# A helical minibinder against an ester cyclase

The target is an ester cyclase. Its binding site spans a helical stretch, several β-strands and their connecting loops, which the binder meets with two helices and the loop between them.

Target sequence: MNPGLHPSKVTAQFEPLIAAFPDWHWEIRNLTIEGDYLALHLRVTGTHRGTFQGVEPTGCRVTTSQFTLYHLVDGKFADVWDLVDTNSVIEQIEQGKAVL

Starting binder: QDEFEKKAIEIIENLQDELRAAIGASGGYSPAVFYFYASKLIAILVALFRAYKENPDDSFYESPYFKDAAELAKDMREDIAEFAQ

Computed backbone of the complex, before any changes:
Amino acid sequence: MNPGLHPSKVTAQFEPLIAAFPDWHWEIRNLTIEGDYLALHLRVTGTHRGTFQGVEPTGCRVTTSQFTLYHLVDGKFADVWDLVDTNSVIEQIEQGKAVL
Amino acid sequence: QDEFEKKAIEIIENLQDELRAAIGASGGYSPAVFYFYASKLIAILVALFRAYKENPDDSFYESPYFKDAAELAKDMREDIAEFAQ
């Protein structure tokens, strides 16, 4: 475990997503606390304006799901787990590339 | 616990709505703006979680961590207002 992770380091992993979807927006669907864990279920939206995983910008709006789990130790981040459904994002922008 | 979850979502969503309005329909984040605000939102969420852990039930409002979260939210609103100018 690496206690004391700074929130900005947690958010750095999203840089490729923000570069491709600069209006990336998180809507909290569920927020749950279990012991020292905080869990989020997020609905995420964005407009495809930059290259993402080799797909050039299409202008398509995408909607997908994200799950994030935070583990806090002594009031600080020890671990963060994220899962963004990027397969759905790829499917949506590939469809938009062909036809909107 | 339901009251905490409802209040935490309310605080974060209201801030996100204000931020989205400020970045405009045509703009969006630069990397620096994204890191700045995303980091603040996560810090607020962590502070709210600490408030709940120390003072569960409806007494989480009394926690110094809730006051920390409120102060961070106030600071973020001020930053959003400056950004919108």

All structures and shifts in binding described here are computed, not measured. Each variant is built on the best design so far, the incumbent, and its changes carry forward only if it takes that place.

## Valine in place of Phe49

Valine against the incumbent: the predicted advantage goes to the incumbent. From the binder's second helix, Phe49 rests against target Ile33, Asp36, Leu38 and Leu72. The variant cannot be placed reliably, but valine may be too short to span this largely nonpolar patch.

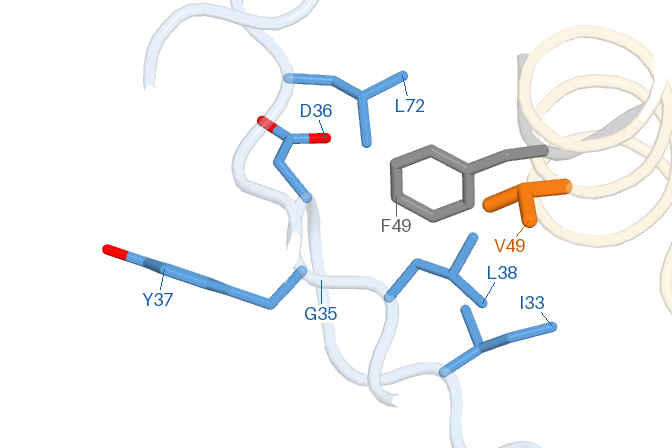
Valine (orange) in place of Phe49 (gray), with target residues including Ile33, Leu38 and Leu72 in blue. Dashes in these pictures mark polar contacts in a single prediction; the text counts only contacts that most of the models share.

## Isoleucine in place of Pro31

Compared with the incumbent, the isoleucine variant is predicted to bind more strongly, and it takes over. Pro31, early in the second helix, has no lasting contact, whereas isoleucine lies against target Glu15 and Ile18. The added nonpolar packing plausibly explains the gain.

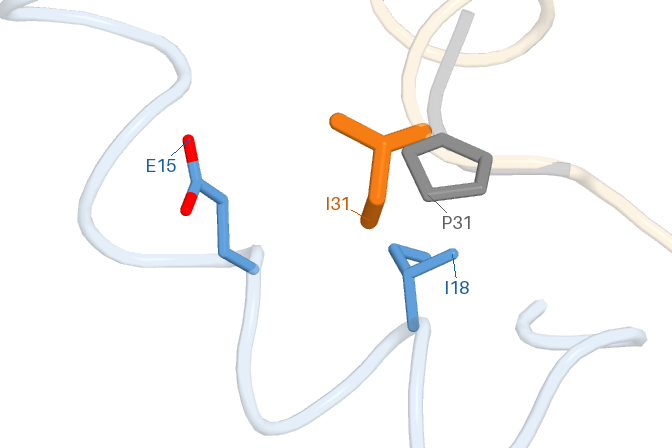
Isoleucine in place of Pro31, beside target Glu15 and Ile18.

## Leucine in place of Gly27

Introducing leucine sharply lowers predicted affinity. Gly27, in the binder's loop, only grazes target Pro22, and the variant has no dependable modelled position. The loop may need a backbone shape that glycine adopts more easily.

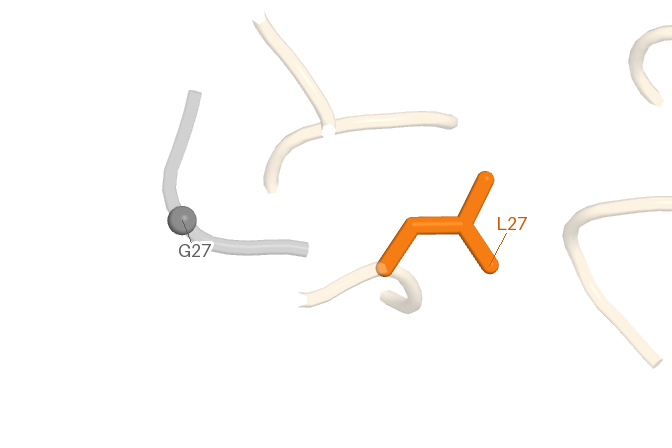
Leucine in place of Gly27, overlaid on the incumbent's pose, with no target residue near enough to draw.

## Glutamine in place of Glu13

Glutamine against the incumbent: a large predicted advantage to the variant, which succeeds it. On the first helix, Glu13 touches target Glu27 and hydrogen-bonds to the backbone of target Ile28. Glutamine keeps these contacts and also bonds to the backbone of target Trp26. Its amide can both donate and accept hydrogen bonds, which suits a strand edge, and probably relieves repulsion from Glu27. Nearby, binder Asp17 gains a bond to target His25, while binder Gln16 loses its own to Trp26.

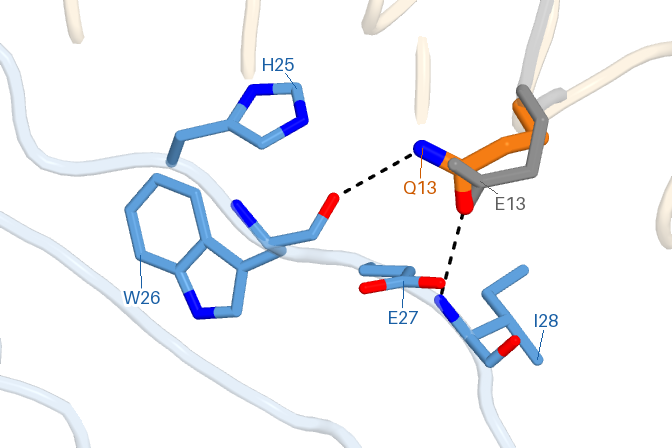
Glutamine in place of Glu13, beside target His25, Trp26, Glu27 and Ile28.

## Lysine in place of Gln16

The lysine variant is expected to be a far weaker binder than the incumbent. Gln16 now only brushes target His25 and Trp26, and the variant's placement is uncertain. Such light contacts do not explain the loss.

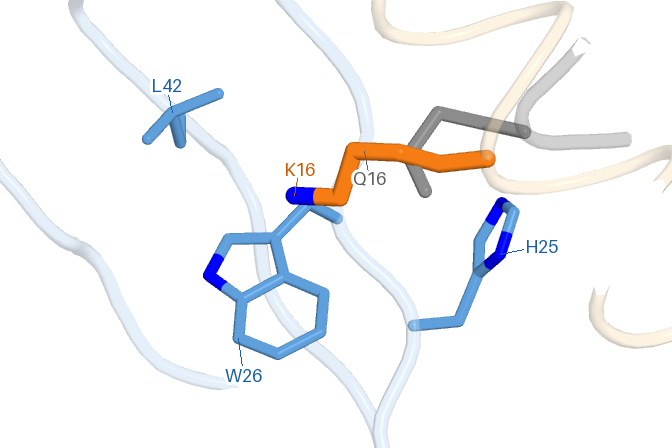
Lysine in place of Gln16, overlaid on the incumbent's pose near target His25, Trp26 and Leu42.

## Tyrosine, alanine and phenylalanine in place of Gln1, Arg20 and Leu45

Together these changes greatly reduce computed affinity. In the incumbent, Gln1 bonds to the backbone of target Ile33, Arg20 touches target His25, and Leu45 nestles among target Leu38, Tyr70 and Phe77. No trustworthy complex emerges for the variant. Phenylalanine might crowd that cluster, but no single change can be blamed.

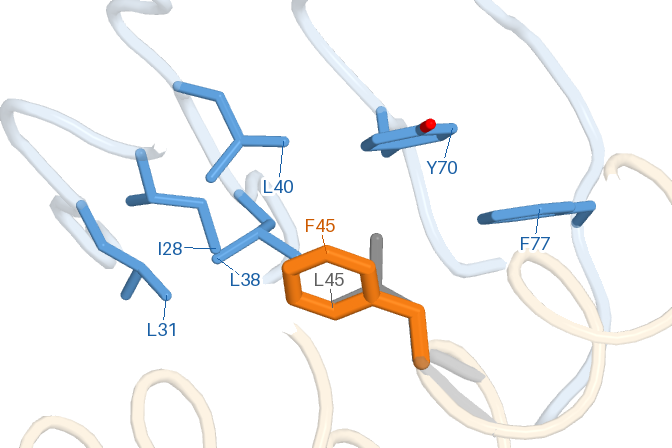
Phenylalanine in place of Leu45, near target Leu38, Leu40, Tyr70 and Phe77.

## Serine in place of Ala38

Serine against the incumbent: prediction heavily favors the incumbent. Ala38 sits against target Thr11, while serine holds no stable contact, and binder Phe34 parts from target Trp26. The hydroxyl may disturb neighboring packing in this particular design.

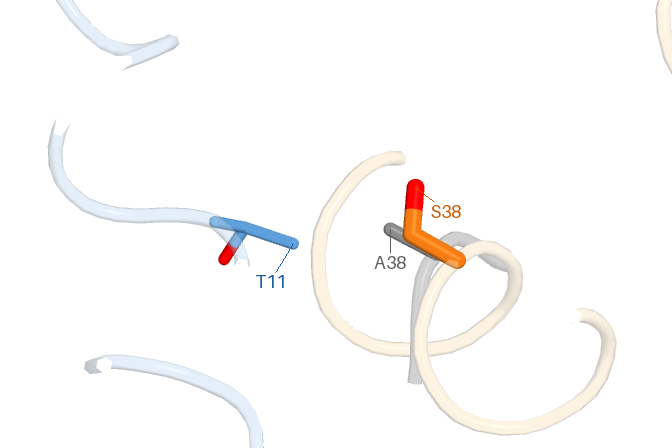
Serine in place of Ala38, beside target Thr11.

## Alanine in place of Ser30

Relative to the incumbent, the alanine variant is modelled as much weaker, with no well-defined binding mode. Ser30 has no persistent target contact to explain this. Its hydroxyl may instead steady the binder's loop as it enters the second helix.

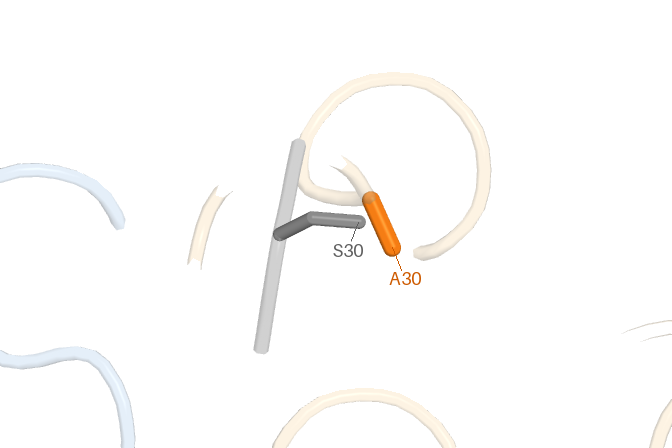
Alanine in place of Ser30, with no target residue close enough to show.

## Isoleucine and asparagine in place of Gly28 and Arg50

Introducing this pair cuts predicted affinity steeply. Asparagine retains arginine's contact with target Gly75 and adds a hydrogen bond to its backbone. Isoleucine, however, loses glycine's faint touch on target Pro22, and binder Tyr29 loses both its backbone bond to Pro22 and its contact with target Ile18. A distorted loop is a plausible cause, though neither change is isolated.

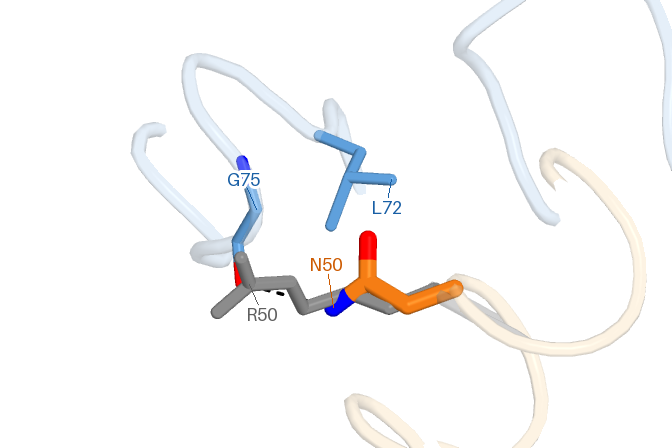
Asparagine in place of Arg50, beside target Leu72 and Gly75.

## Arginine, alanine and leucine in place of Tyr35, Val46 and Lys53

This trio against the incumbent: the computed advantage goes to the variant, and all three changes carry forward. Tyr35 touches target Ser8, whereas arginine forms a salt bridge with target Glu15. Alanine preserves valine's contact with target Phe77. Leucine gives up lysine's salt bridge to target Asp36 and its bond to the backbone of target Gly35, lying instead against Asp36 and target Leu72. The new charge pair and packing may outweigh those losses, but their shares cannot be separated.

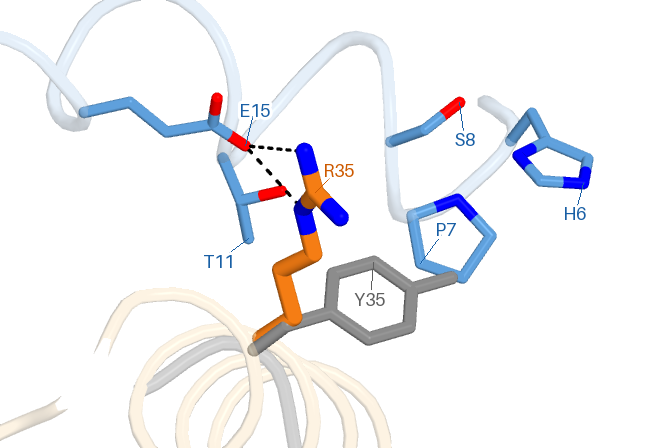
Arginine in place of Tyr35, near target Ser8, Thr11 and Glu15.

## Methionine and leucine in place of Ile31 and Phe49

This variant is predicted to bind about as well as the incumbent, which stays. Methionine covers target Glu15 and Ile18 as isoleucine does. Leucine loses the ring's contacts with target Asp36 and Tyr37 but still reaches target Ile33, Leu38 and Leu72, suggesting that nonpolar reach matters more here than aromaticity.

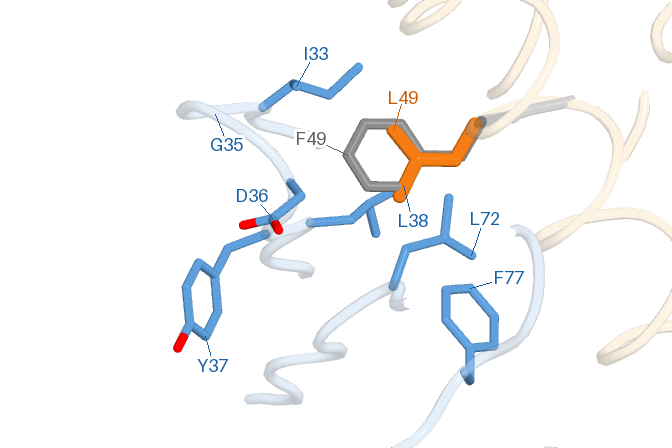
Leucine in place of Phe49, near target Ile33, Asp36, Leu38 and Leu72.

## Phenylalanine in place of Ile42

Introducing phenylalanine leaves modelled affinity essentially unchanged, and it is not kept. Midway along the second helix, Ile42 meets target Val10 and Phe77, while the ring meets target Pro7 and Tyr70. One nonpolar patch apparently substitutes for another.

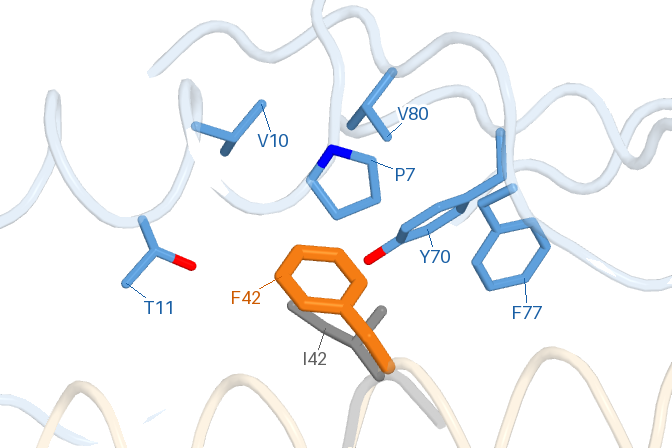
Phenylalanine in place of Ile42, among target Pro7, Val10, Tyr70 and Phe77.

## Serine in place of Ala38, revisited

Serine against the present incumbent: a predicted tie, so alanine stays. Ala38 now scarcely reaches target Thr11, and serine hydrogen-bonds to it, perhaps offsetting the cost of burying a hydroxyl. The contrast with the earlier loss suggests that the intervening changes at binder positions 35, 46 and 53 alter what fits here.

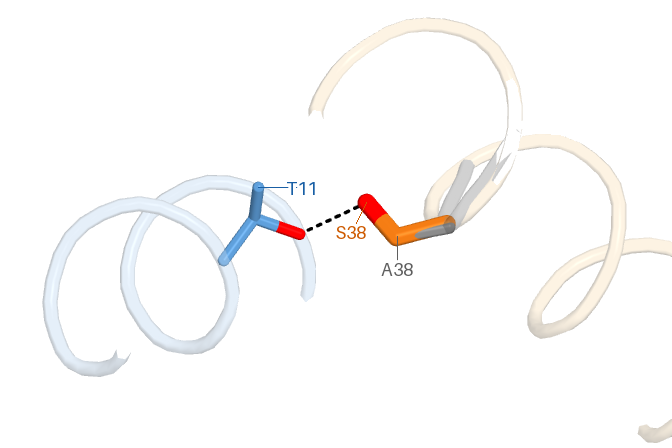
Serine in place of Ala38, with target Thr11.

## Isoleucine and lysine in place of Phe34 and Tyr52

Against the incumbent, this variant is expected to bind far more weakly. Phe34 fits among target Thr11, Phe14, Ile18 and Trp26, of which isoleucine reaches only Ile18. Tyr52 leans on target Ile33, which lysine merely skims. Both changes shed aromatic packing, and either could drive the loss. Binder Tyr29 also loses its backbone bond to target Pro22.

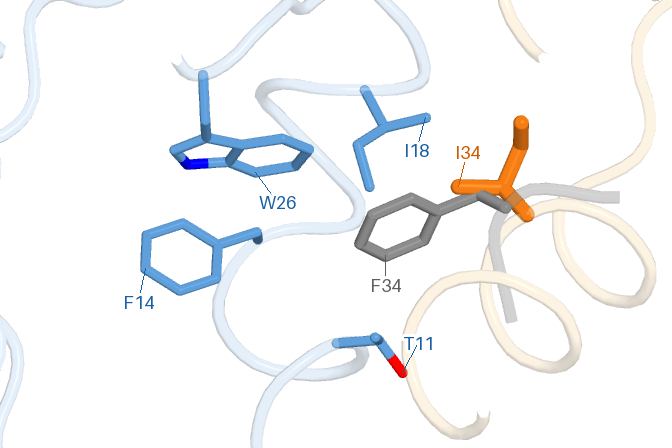
Isoleucine in place of Phe34, among target Thr11, Phe14, Ile18 and Trp26.

## Glycine and phenylalanine in place of Ile12 and Arg50

These changes severely decrease predicted affinity and leave the complex unresolved. In the incumbent, Ile12 contacts target Ile28 and Arg50 contacts target Gly75. Glycine removes a nonpolar side chain and may loosen the first helix, although phenylalanine could also contribute.

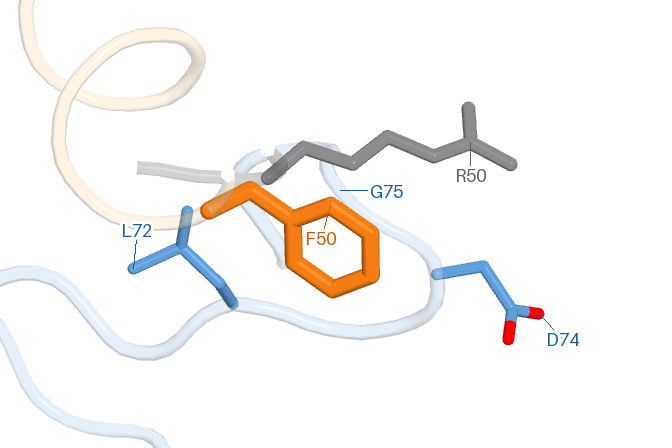
Phenylalanine in place of Arg50, near target Leu72, Asp74 and Gly75.

## Leucine in place of Arg50

Leucine against the incumbent: computed binding is about even, and arginine remains. Leucine keeps the contact with target Gly75 and adds target Leu72, while binder Leu53 slips from target Asp36. Gain and loss may cancel.

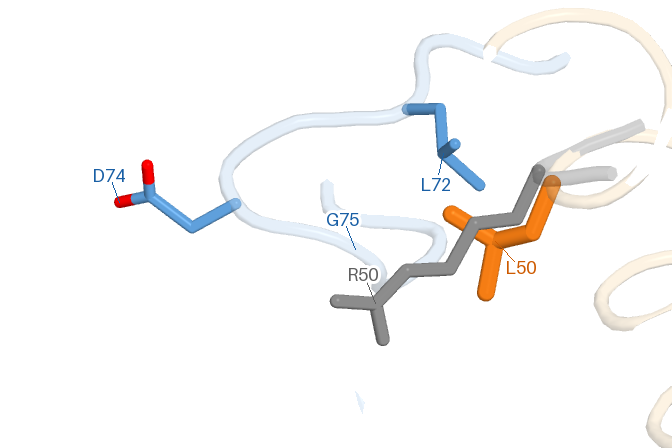
Leucine in place of Arg50, near target Leu72, Asp74 and Gly75.

## Glutamine and methionine in place of Glu5 and Ile42

This variant is predicted to be the stronger binder and replaces the incumbent. Glu5 rests against target Leu31, whereas glutamine hydrogen-bonds to its backbone. Methionine keeps isoleucine's contact with target Val10 but loses target Phe77. Another amide along the target's backbone may help, as may methionine's flexibility, but neither is tested alone.

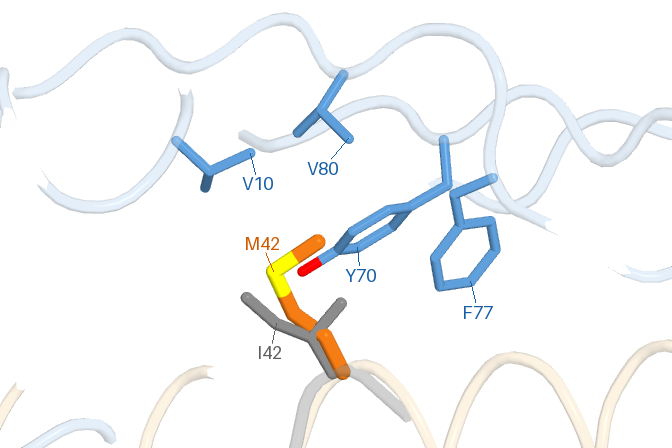
Methionine in place of Ile42, near target Val10, Tyr70, Phe77 and Val80.

## The resulting design

The best design carries Gln5, Gln13, Ile31, Arg35, Met42, Ala46 and Leu53. It is predicted to bind far better than the start, with a confidently modelled interface.

Final binder: QDEFQKKAIEIIQNLQDELRAAIGASGGYSIAVFRFYASKLMAILAALFRAYLENPDDSFYESPYFKDAAELAKDMREDIAEFAQ

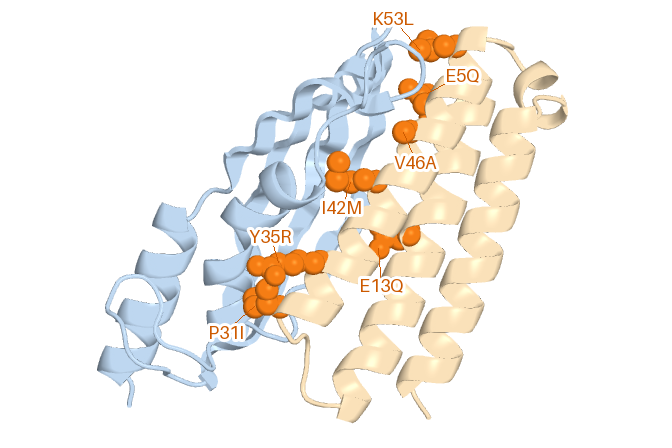
The final complex, with the target pale blue, the binder pale orange and side chains that differ from the start as orange spheres.

## What this target wants

On the binder's first helix, the predictions favor neutral amides that bond to the target's backbone, clearly at position 13 and possibly at 5, beside nonpolar contacts from Ile9 and Ile12. On the second, they favor a sizeable hydrophobic residue at 31 and phenylalanine or leucine at 49. Grouped changes point less directly to aromatic rings at 34 and 52, leucine at 45 and 53, and arginine at 35 facing target Glu15. Binder position 42 accepts several large nonpolar side chains, and 50 need not be charged.

The predictions argue against lysine at 16, valine at 49 and, tentatively, glycine at 12, while serine at 38 brings no gain and can be costly. They also favor leaving the binder's loop from Gly27 to Ser30 intact, even where it hardly meets the target.